Shaping a minibinder against the strand edge and helical flank of TonB

An exposed β-strand edge asks a partner to satisfy its backbone amides and carbonyls while also fitting the side chains that project from either face. At this site on TonB, an energy transducer from Niabella, such an edge lies beside a helical region that mixes hydrophobic and polar residues, and a 64-residue minibinder has to accommodate both. All structures here are computer models, and each effect on binding is predicted by scoring them rather than measured.

Target sequence: MSKKTPLCTSIFLLMSLLYYTNLTAQVSKADTTIFKADSTIYEKVDQKAAYRGSWLNHVQRNLNMRIPVNNGAPYGRYTVVIGFVINTDGSLTDFSKLTDMGYGMEEETIRVIKKSGRWIPALLNEKAVRSYRKQSLTFLINRM

Starting binder: MSDLDKFFEEQLERIKRGEFTYVFGNPKLLILVFTPSDDPEEREESVRLFKEFIRRVRERREKE

Here is the predicted structure of the unmutated complex.
């Protein structure tokens, strides 16, 4: 009877184990979330994105409040809501008009938000993330 | 109390409660701009600015 564990048998077992471990490692890697530049947009965060200065002052300096009147808006209250994304570098993208008050109000509000420059990005688990933000302005054109 | 005075009083109380923040207005045309704000310092400044706006509107109406 030859040896119970000849060299060829041992090599086969080692190769089979290496093959098996490669399969399990590949499955394990397939279960691992691929980390890359984060494209996910978060609404729940640990720290919200923030404008770097006074938002009040920025709007005061930049908003043309006459836009709706110049475009013929009747007397009334108009609440404009703009959605956008603050990226991890603080840049602003993905602007959307969440309201359609018209008379140029959404366009002017977007222009003013774009003029604000880079924001402080949101933090989730101590990392900068892309986050969704809404900003609104209410124009009241009062006849009184 | 005039309807305008009632309106101003109502808006001032809403600003004090933090419902929104007065940004600025045109006292001649009665155009007002408001925005939400979570910042208490902006709220306090907003109250002061809105009181000044009301004063300017009243002064202008007395001259007219």
């Amino acid at each position: 009877m030859s040896k119970k564990t000849p060299l060829c048998t041992s090599i086969f077992l080692l190769m089979s184990l290496l093959y098996y471990t490669n399969l399990t490692a590949q499955v394990s890697k397939a279960d691992t979330t691929i980390f890359k530049a984060d494209s996910t947009i978060y609404e729940k965060v640990d720290q919200k994105a923030a404008y770097r200065g006074s938002w009040l002052n920025h709007v005061q300096r930049n908003l043309n409040m006459r836009i709706p009147v110049n475009n013929g808006a009747p007397y009334g209250r108009y609440t404009v809501v703009i959605g956008f994304v603050i990226n991890t570098d603080g840049s602003l993208t993905d602007f959307s008009k969440l309201t359609d008050m018209g008379y140029g109000m959404e366009e002017e509000t977007i222009r003013v938000i774009k003029k604000s420059g880079r924001w402080i990005p949101a933090l989730l688990n101590e990392k900068a993330v892309r986050s969704y933000r809404k900003q609104s302005l209410t124009f009241l054109i009062n006849r009184m | 109390m005039s309807d305008l005075d009632k309106f101003f009083e109502e808006q001032l109380e809403r600003i004090k409660r933090g419902e929104f923040t007065y940004v600025f207005g045109n006292p001649k045309l009665l155009i007002l701009v408001f925005t939400p704000s979570d910042d208490p310092e902006e709220r306090e400044e907003s109250v002061r600015l809105f009181k000044e706006f009301i004063r300017r509107v009243r002064e202008r109406r007395e001259k007219e």

The binder's second strand pairs with the target edge, its Leu30, Leu32 and Phe34 making backbone hydrogen bonds to target Asn142, Leu140 and Thr138. Binder Ile31 and Val33, with Val23 and Phe24 from the first strand, meet the target surface running from Leu56 to Val69, and the binder's two helices add contacts around them. Each trial mutates the reference, the best binder so far, which is initially this design.

In the first trial, Leu49 to Val in the second helix ranks far worse. The leucine only grazes target Leu56 and Gln60, and valine keeps no steady contact. Binder Phe34 and Pro36 also lose packing against the target strand, so the shorter side chain may change how the whole binder sits.

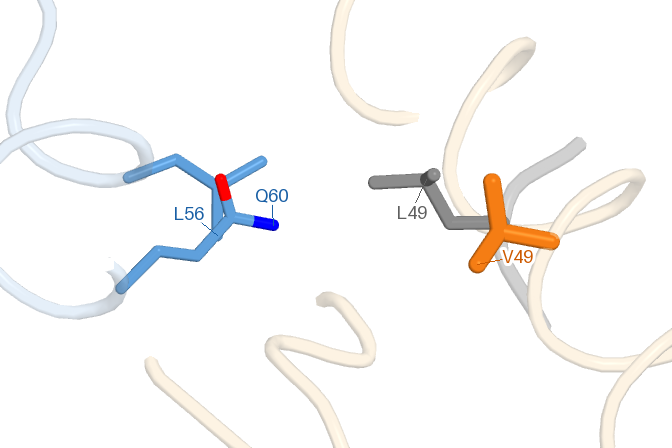
Leu49 to Val, with the old side chain in gray, the new one in orange and target Leu56 and Gln60 in blue. These views use one predicted model apiece and draw its polar contacts as dashes; only those that persist from model to model count as bonds in the text.

With Asn26 to Gln in the first strand, predicted binding is much weaker. Asparagine lightly touches target Met65 and Arg66, whereas glutamine brushes only Met65. That small difference hardly explains the penalty, though the longer amide may fit the local fold poorly.

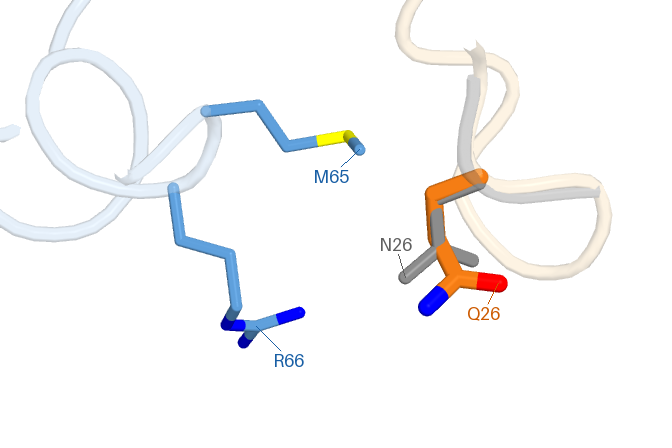
Asn26 to Gln beside target Met65 and Arg66.

Phe24 to Glu together with Phe34 to Gln is inferior by the score. The ring at 24 covers target Gln60, Leu63 and Met65, of which glutamate retains only Met65. Gln34 keeps the backbone bond to target Thr138 and the contact with Leu140, but stops packing against Thr138. Polar groups probably suit these partly greasy surfaces less well, although the two effects cannot be separated.

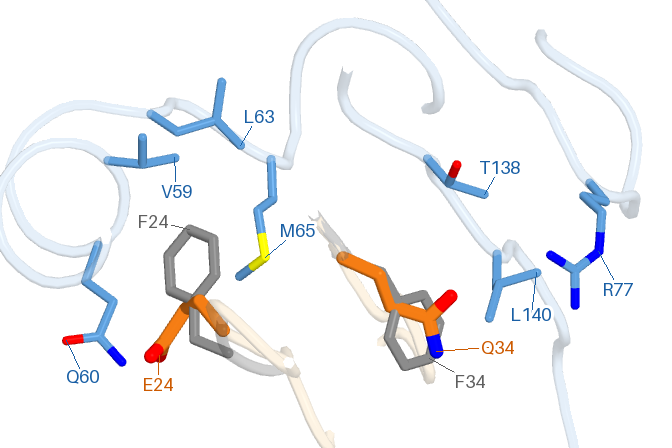
Phe24 to Glu and Phe34 to Gln with target Gln60, Leu63, Met65, Thr138 and Leu140 among the residues drawn.

Thr35 to His, at the end of the second strand, ranks far worse. Threonine hydrogen bonds to the backbone of target Ser136, while the histidine variant cannot be placed reliably on the target. The imidazole may be too bulky here, but there are no trustworthy new contacts to confirm it.

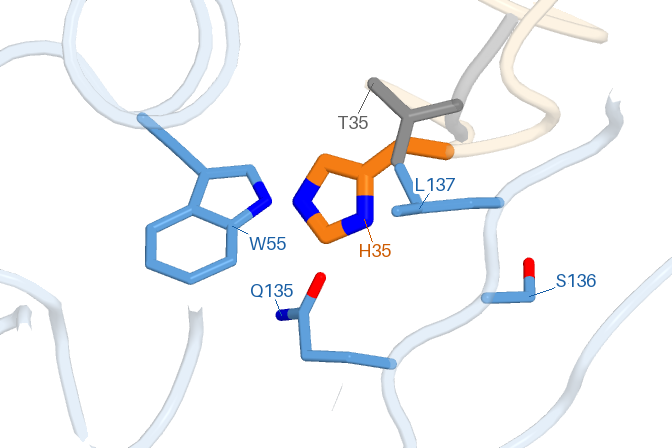
Thr35 to His laid onto the earlier design's pose, near target Trp55, Gln135, Ser136 and Leu137.

Predicted affinity falls with Leu30 to Phe, at the other end of that strand. Both residues bond to the backbone of target Asn142 and lie against Asn142 and Met144. The ring thus gains no new partner, while binder Phe34 loses target Leu140, perhaps because the added bulk shifts the strand.

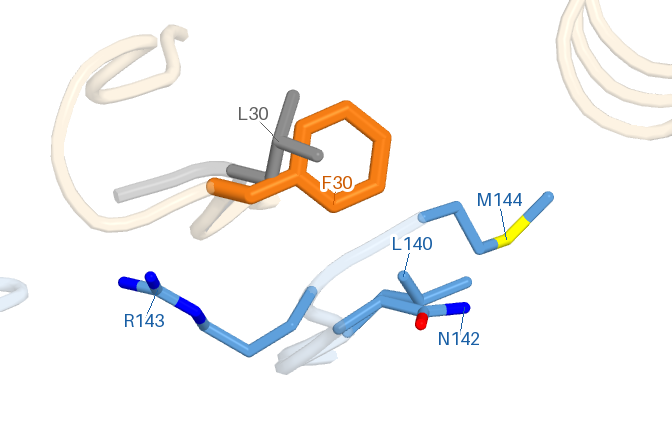
Leu30 to Phe with target Leu140, Asn142, Arg143 and Met144.

Tyr22 to Phe, in the first strand, ranks better and becomes the reference. Either ring only skims target Leu56, and binder Leu32 and Phe34 actually lose packing against target Leu140 and Thr138, respectively. The contacts do not explain the gain; removing the hydroxyl may suit the binder's own fold.

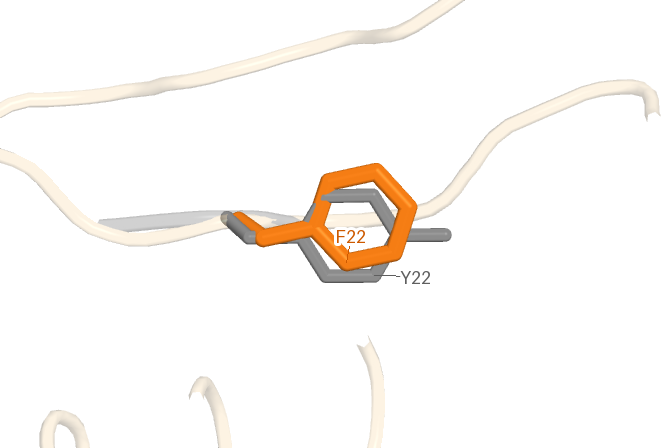
Tyr22 to Phe, with no target residue close enough to be drawn.

Leu32 to Met is predicted to improve binding and is carried forward with Phe22. The backbone bond to target Leu140 persists, and methionine restores side-chain contact with that residue. Its flexible, unbranched chain plausibly settles more easily across the paired strands. Binder Leu29 also picks up target Arg66.

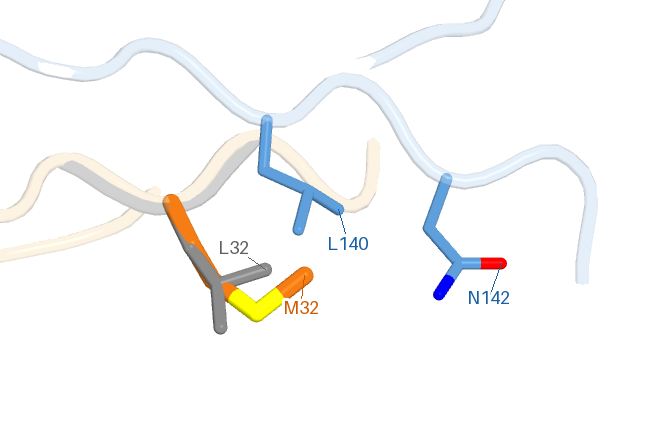
Leu32 to Met opposite target Leu140 and Asn142.

Combining Phe22 to Tyr with Phe34 to Tyr weakens predicted binding. Position 22 still only grazes target Leu56, while Tyr34 keeps its backbone bond and its contact with target Leu140 and adds packing against Thr138. Binder Ile31 loses target Arg66. Undoing the earlier gain at 22 could account for the result, so Tyr34 cannot be judged separately.

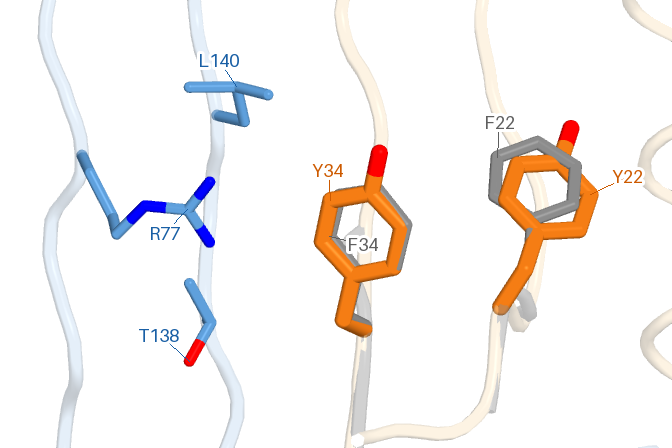
Phe22 to Tyr and Phe34 to Tyr, with target Arg77, Thr138 and Leu140.

Val23 to Leu with Leu30 to Ser ranks about the same, and the reference stands. Like valine, Leu23 meets target Leu56, Val59 and Gln60. Ser30 keeps the backbone bond but gives up packing against target Asn142 and Met144, while binder Ile31 gains target Ile141 and binder Met32 gains Met144. Neighbors may be compensating for the smaller side chain at 30.

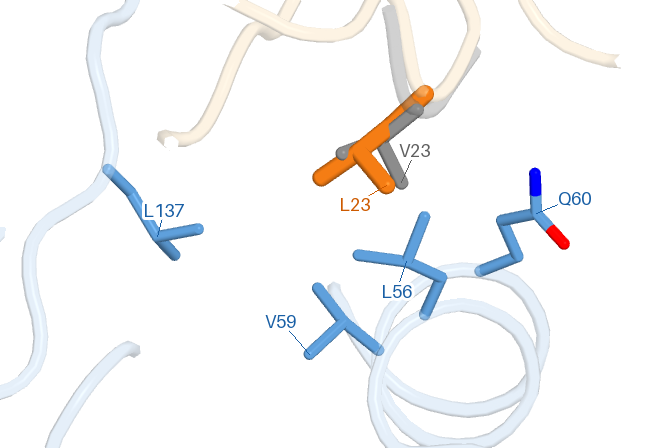
Val23 to Leu among target Leu56, Val59, Gln60 and Leu137.

Asp3 to Glu with Leu30 to Ile is predicted to impair binding severely. In the first helix, Asp3 rests against target Met144, a contact that glutamate does not sustain. Ile30 keeps the partners of leucine, but binder Ile31 loses target Arg66. Either the longer acid or the β-branch at 30 could be responsible.

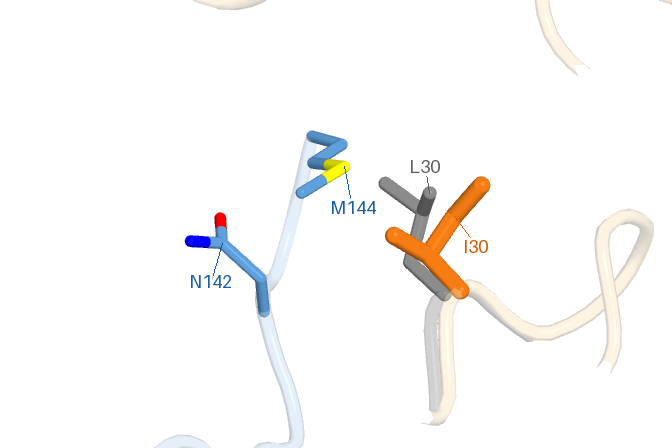
Leu30 to Ile beside target Asn142 and Met144.

Ser37 to Asp, in the loop after the second strand, ranks worse. Serine has no steady partner, whereas aspartate comes just within reach of target Trp55 and Gln135, neither of which offers a countercharge. Binder Thr35 loses its bond to target Ser136, and binder Ile31 its contact with target Arg66, suggesting that the carboxylate disturbs how this design seats its strand.

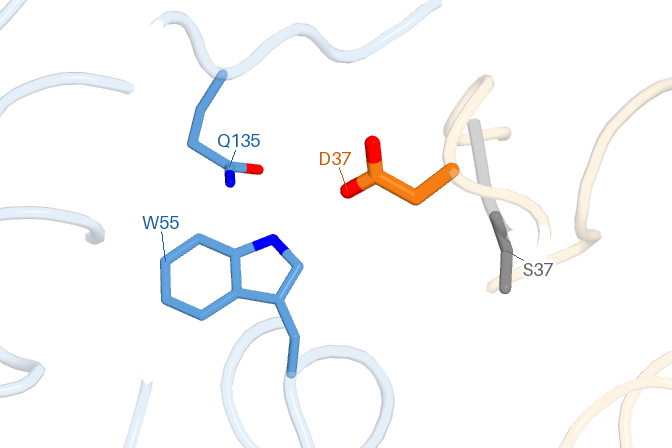
Ser37 to Asp near target Trp55 and Gln135.

For Asp3 to Glu with Met32 to Phe, predicted affinity falls sharply. Phe32 preserves both the backbone bond and the packing with target Leu140, while position 3 again loses target Met144. Both variants carrying Glu3 fare very poorly, which casts suspicion on it without isolating it or clearing the rigid ring at 32.

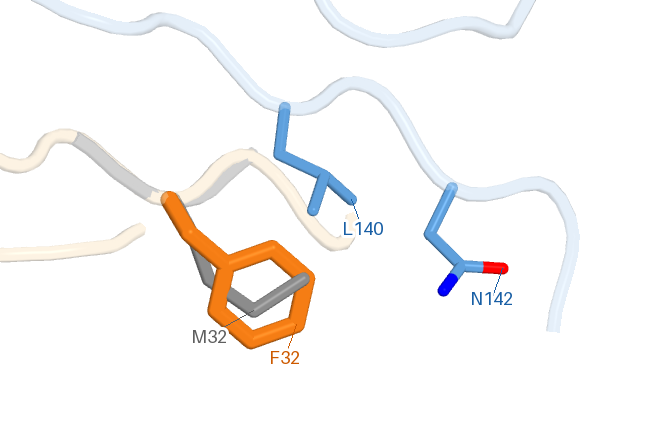
Met32 to Phe opposite target Leu140 and Asn142.

Ile31 to Gly is far inferior by the score. Isoleucine nestles against target Met65, Arg66 and Val69, while glycine makes only glancing contact with Met65 and Leu140. Deleting the side chain probably leaves a hydrophobic patch uncovered and loosens the pairing strand as well.

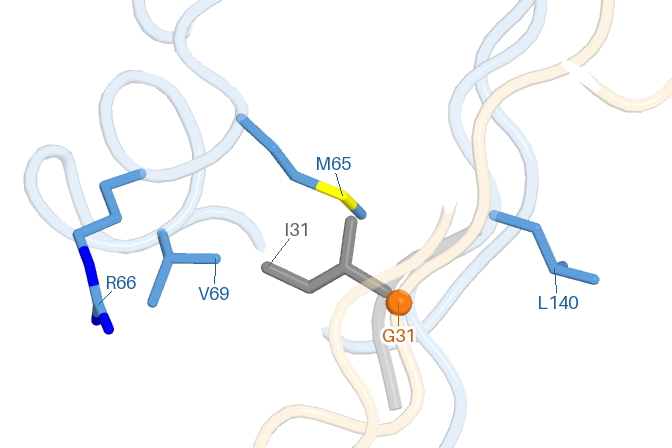
Ile31 to Gly with target Met65, Arg66, Val69 and Leu140.

With Phe7 to Leu and Leu30 to Gly, predicted binding is stronger, and both mutations enter the reference. In the first helix, Leu7 keeps the contact with target Leu140 and adds Asn142. Gly30 sheds the side-chain contacts with target Asn142 and Met144 but holds the backbone bond. Binder Gln11 now hydrogen bonds to target Arg77 and lies against Leu140, and binder Ile31 trades target Arg66 for Ile141. Less bulk may let the helix settle closer, though the credit belongs to the pair.

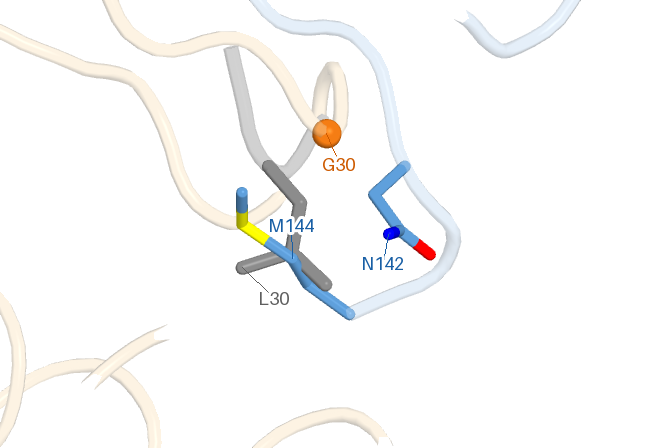
Leu30 to Gly beside target Asn142 and Met144.

Asn26 to Asp ranks far worse. In the reference, asparagine sits against target Met65; with aspartate, the model finds no dependable binding arrangement. The two are nearly the same size, so the new charge or the lost amide donor is a likely cause. Given the glutamine result, this position seems sensitive to both length and chemistry.

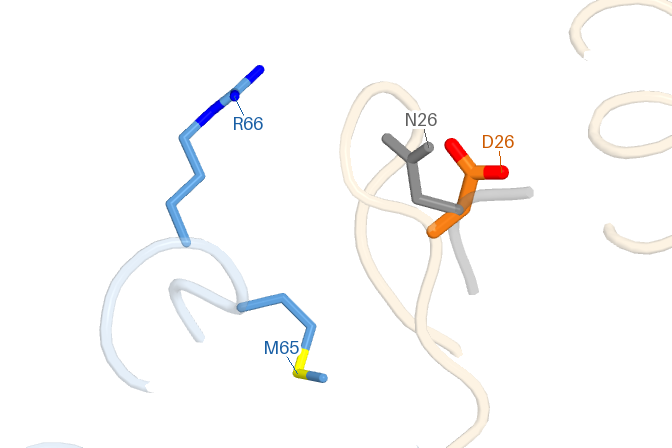
Asn26 to Asp with target Met65 and Arg66.

Glu42 to Asp plus Glu45 to Arg, both in the second helix, is greatly inferior by the score. Glu42 hydrogen bonds to target Ser54 and leans on Leu56, while Glu45 has no lasting target contact. The variant's placement is too uncertain to read, but a shorter acid might fail to reach the serine.

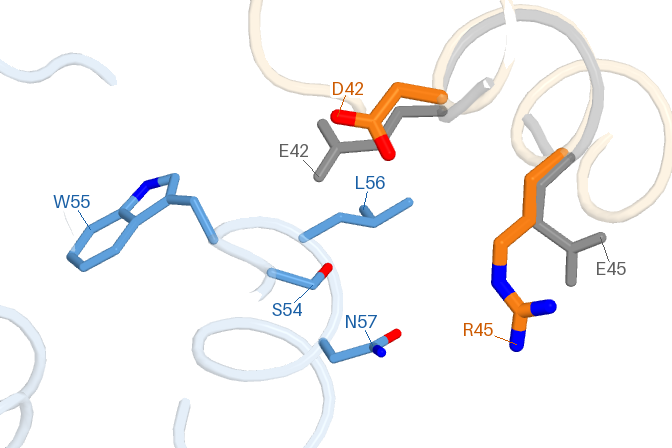
Glu42 to Asp and Glu45 to Arg laid onto the earlier design's pose, by target Ser54, Trp55, Leu56 and Asn57.

Ser37 to Asp with Glu45 to Arg leaves predicted binding essentially unchanged and is not kept. Arg45 reaches target Leu56 and hydrogen bonds to Asn57 and Gln60. Position 37 stays clear of the target, and binder Thr35 loses its bond to target Ser136. Since arginine is tolerated here, Asp42 becomes the likelier cause of the preceding drop.

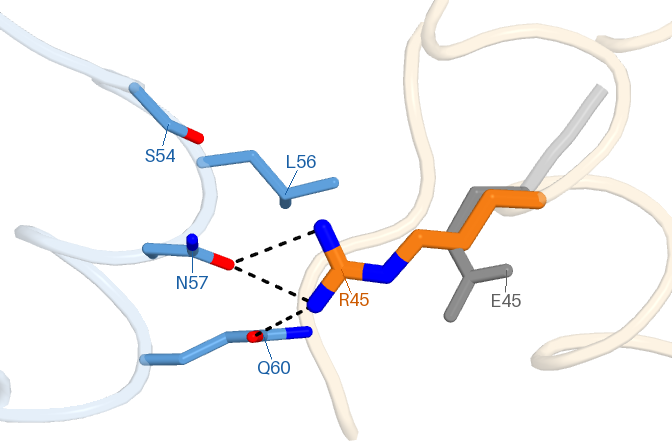
Glu45 to Arg with target Ser54, Leu56, Asn57 and Gln60.

Ser37 to Asp alone, on the present reference, ranks about level and is also left out. Neither side chain engages the target steadily, and the bond from binder Thr35 to target Ser136 again disappears. That bond therefore looks dispensable here, and the earlier penalty for Asp37 seems to depend on the surrounding sequence. The comparison also suggests that the new contacts of Arg45 bring little net benefit.

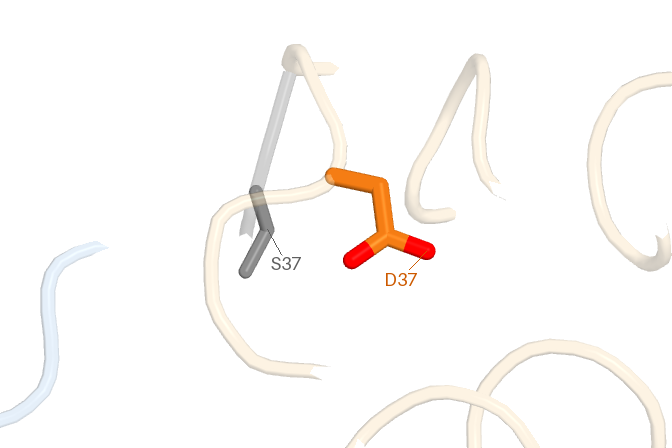
Ser37 to Asp, with no target residue near enough to be drawn.

Pro36 to Lys makes no appreciable difference to predicted affinity, so proline stays. Its contact with target Ser136 gives way to a hydrogen bond from the lysine backbone to target Gln135. Binder Thr35 also engages target Trp55, and binder Phe34 regains packing against target Thr138. This loop apparently has alternative arrangements of similar worth.

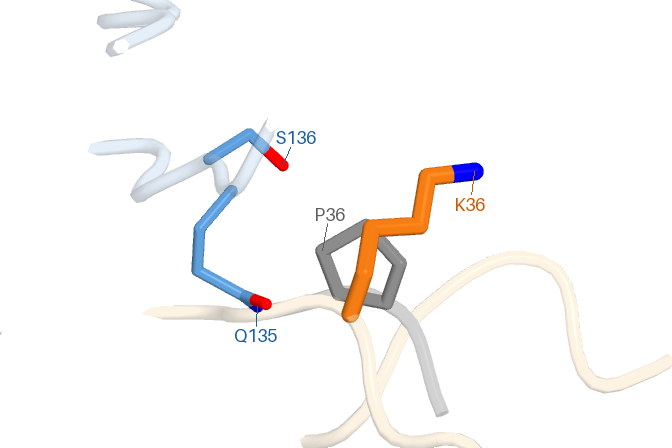
Pro36 to Lys near target Gln135 and Ser136.

The best design overall carries Phe7 to Leu, Tyr22 to Phe, Leu30 to Gly and Leu32 to Met. It ranks far better than the start, and its interface is predicted with confidence.

Final binder: MSDLDKLFEEQLERIKRGEFTFVFGNPKLGIMVFTPSDDPEEREESVRLFKEFIRRVRERREKE

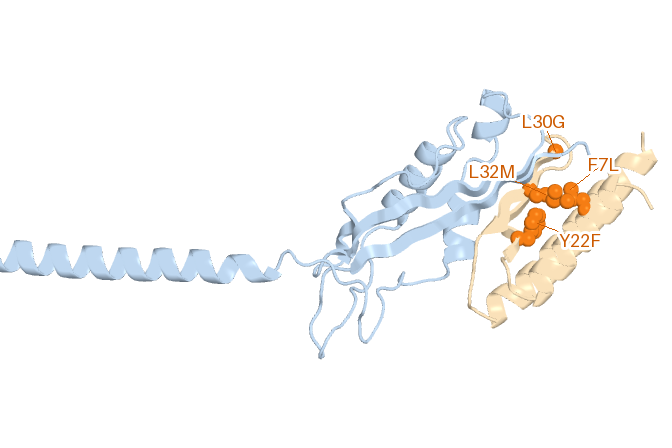
The final complex, with the target in pale blue, the binder in pale orange and the side chains that differ from the start as orange spheres.

The predictions favor a binder that pairs its backbone at 30, 32 and 34 with target Asn142, Leu140 and Thr138, and covers the adjoining surface with hydrophobic side chains. Binder Ile31 against target Met65 and Val69 is the clearest case, accompanied by Val33, Phe24 and an aliphatic residue at 23. Around target Leu140 they favor a flexible methionine at binder position 32, with Phe34 retained and leucine at 7 paired with glycine at 30. At the binder's margins they prefer phenylalanine at 22, the short neutral amide of Asn26, a compact Thr35, the full length of Leu49 and probably the reach of Glu42 toward target Ser54. Positions 36 and 45 look more forgiving.

The binder changes to avoid, by these predictions, are stripping the side chain from 31, putting phenylalanine at 30 or histidine at 35, lengthening or charging 26, and shortening 49. Glu3, Asp42 and polar replacements for the rings at 24 and 34 are also suspect, though each was tried only alongside another mutation.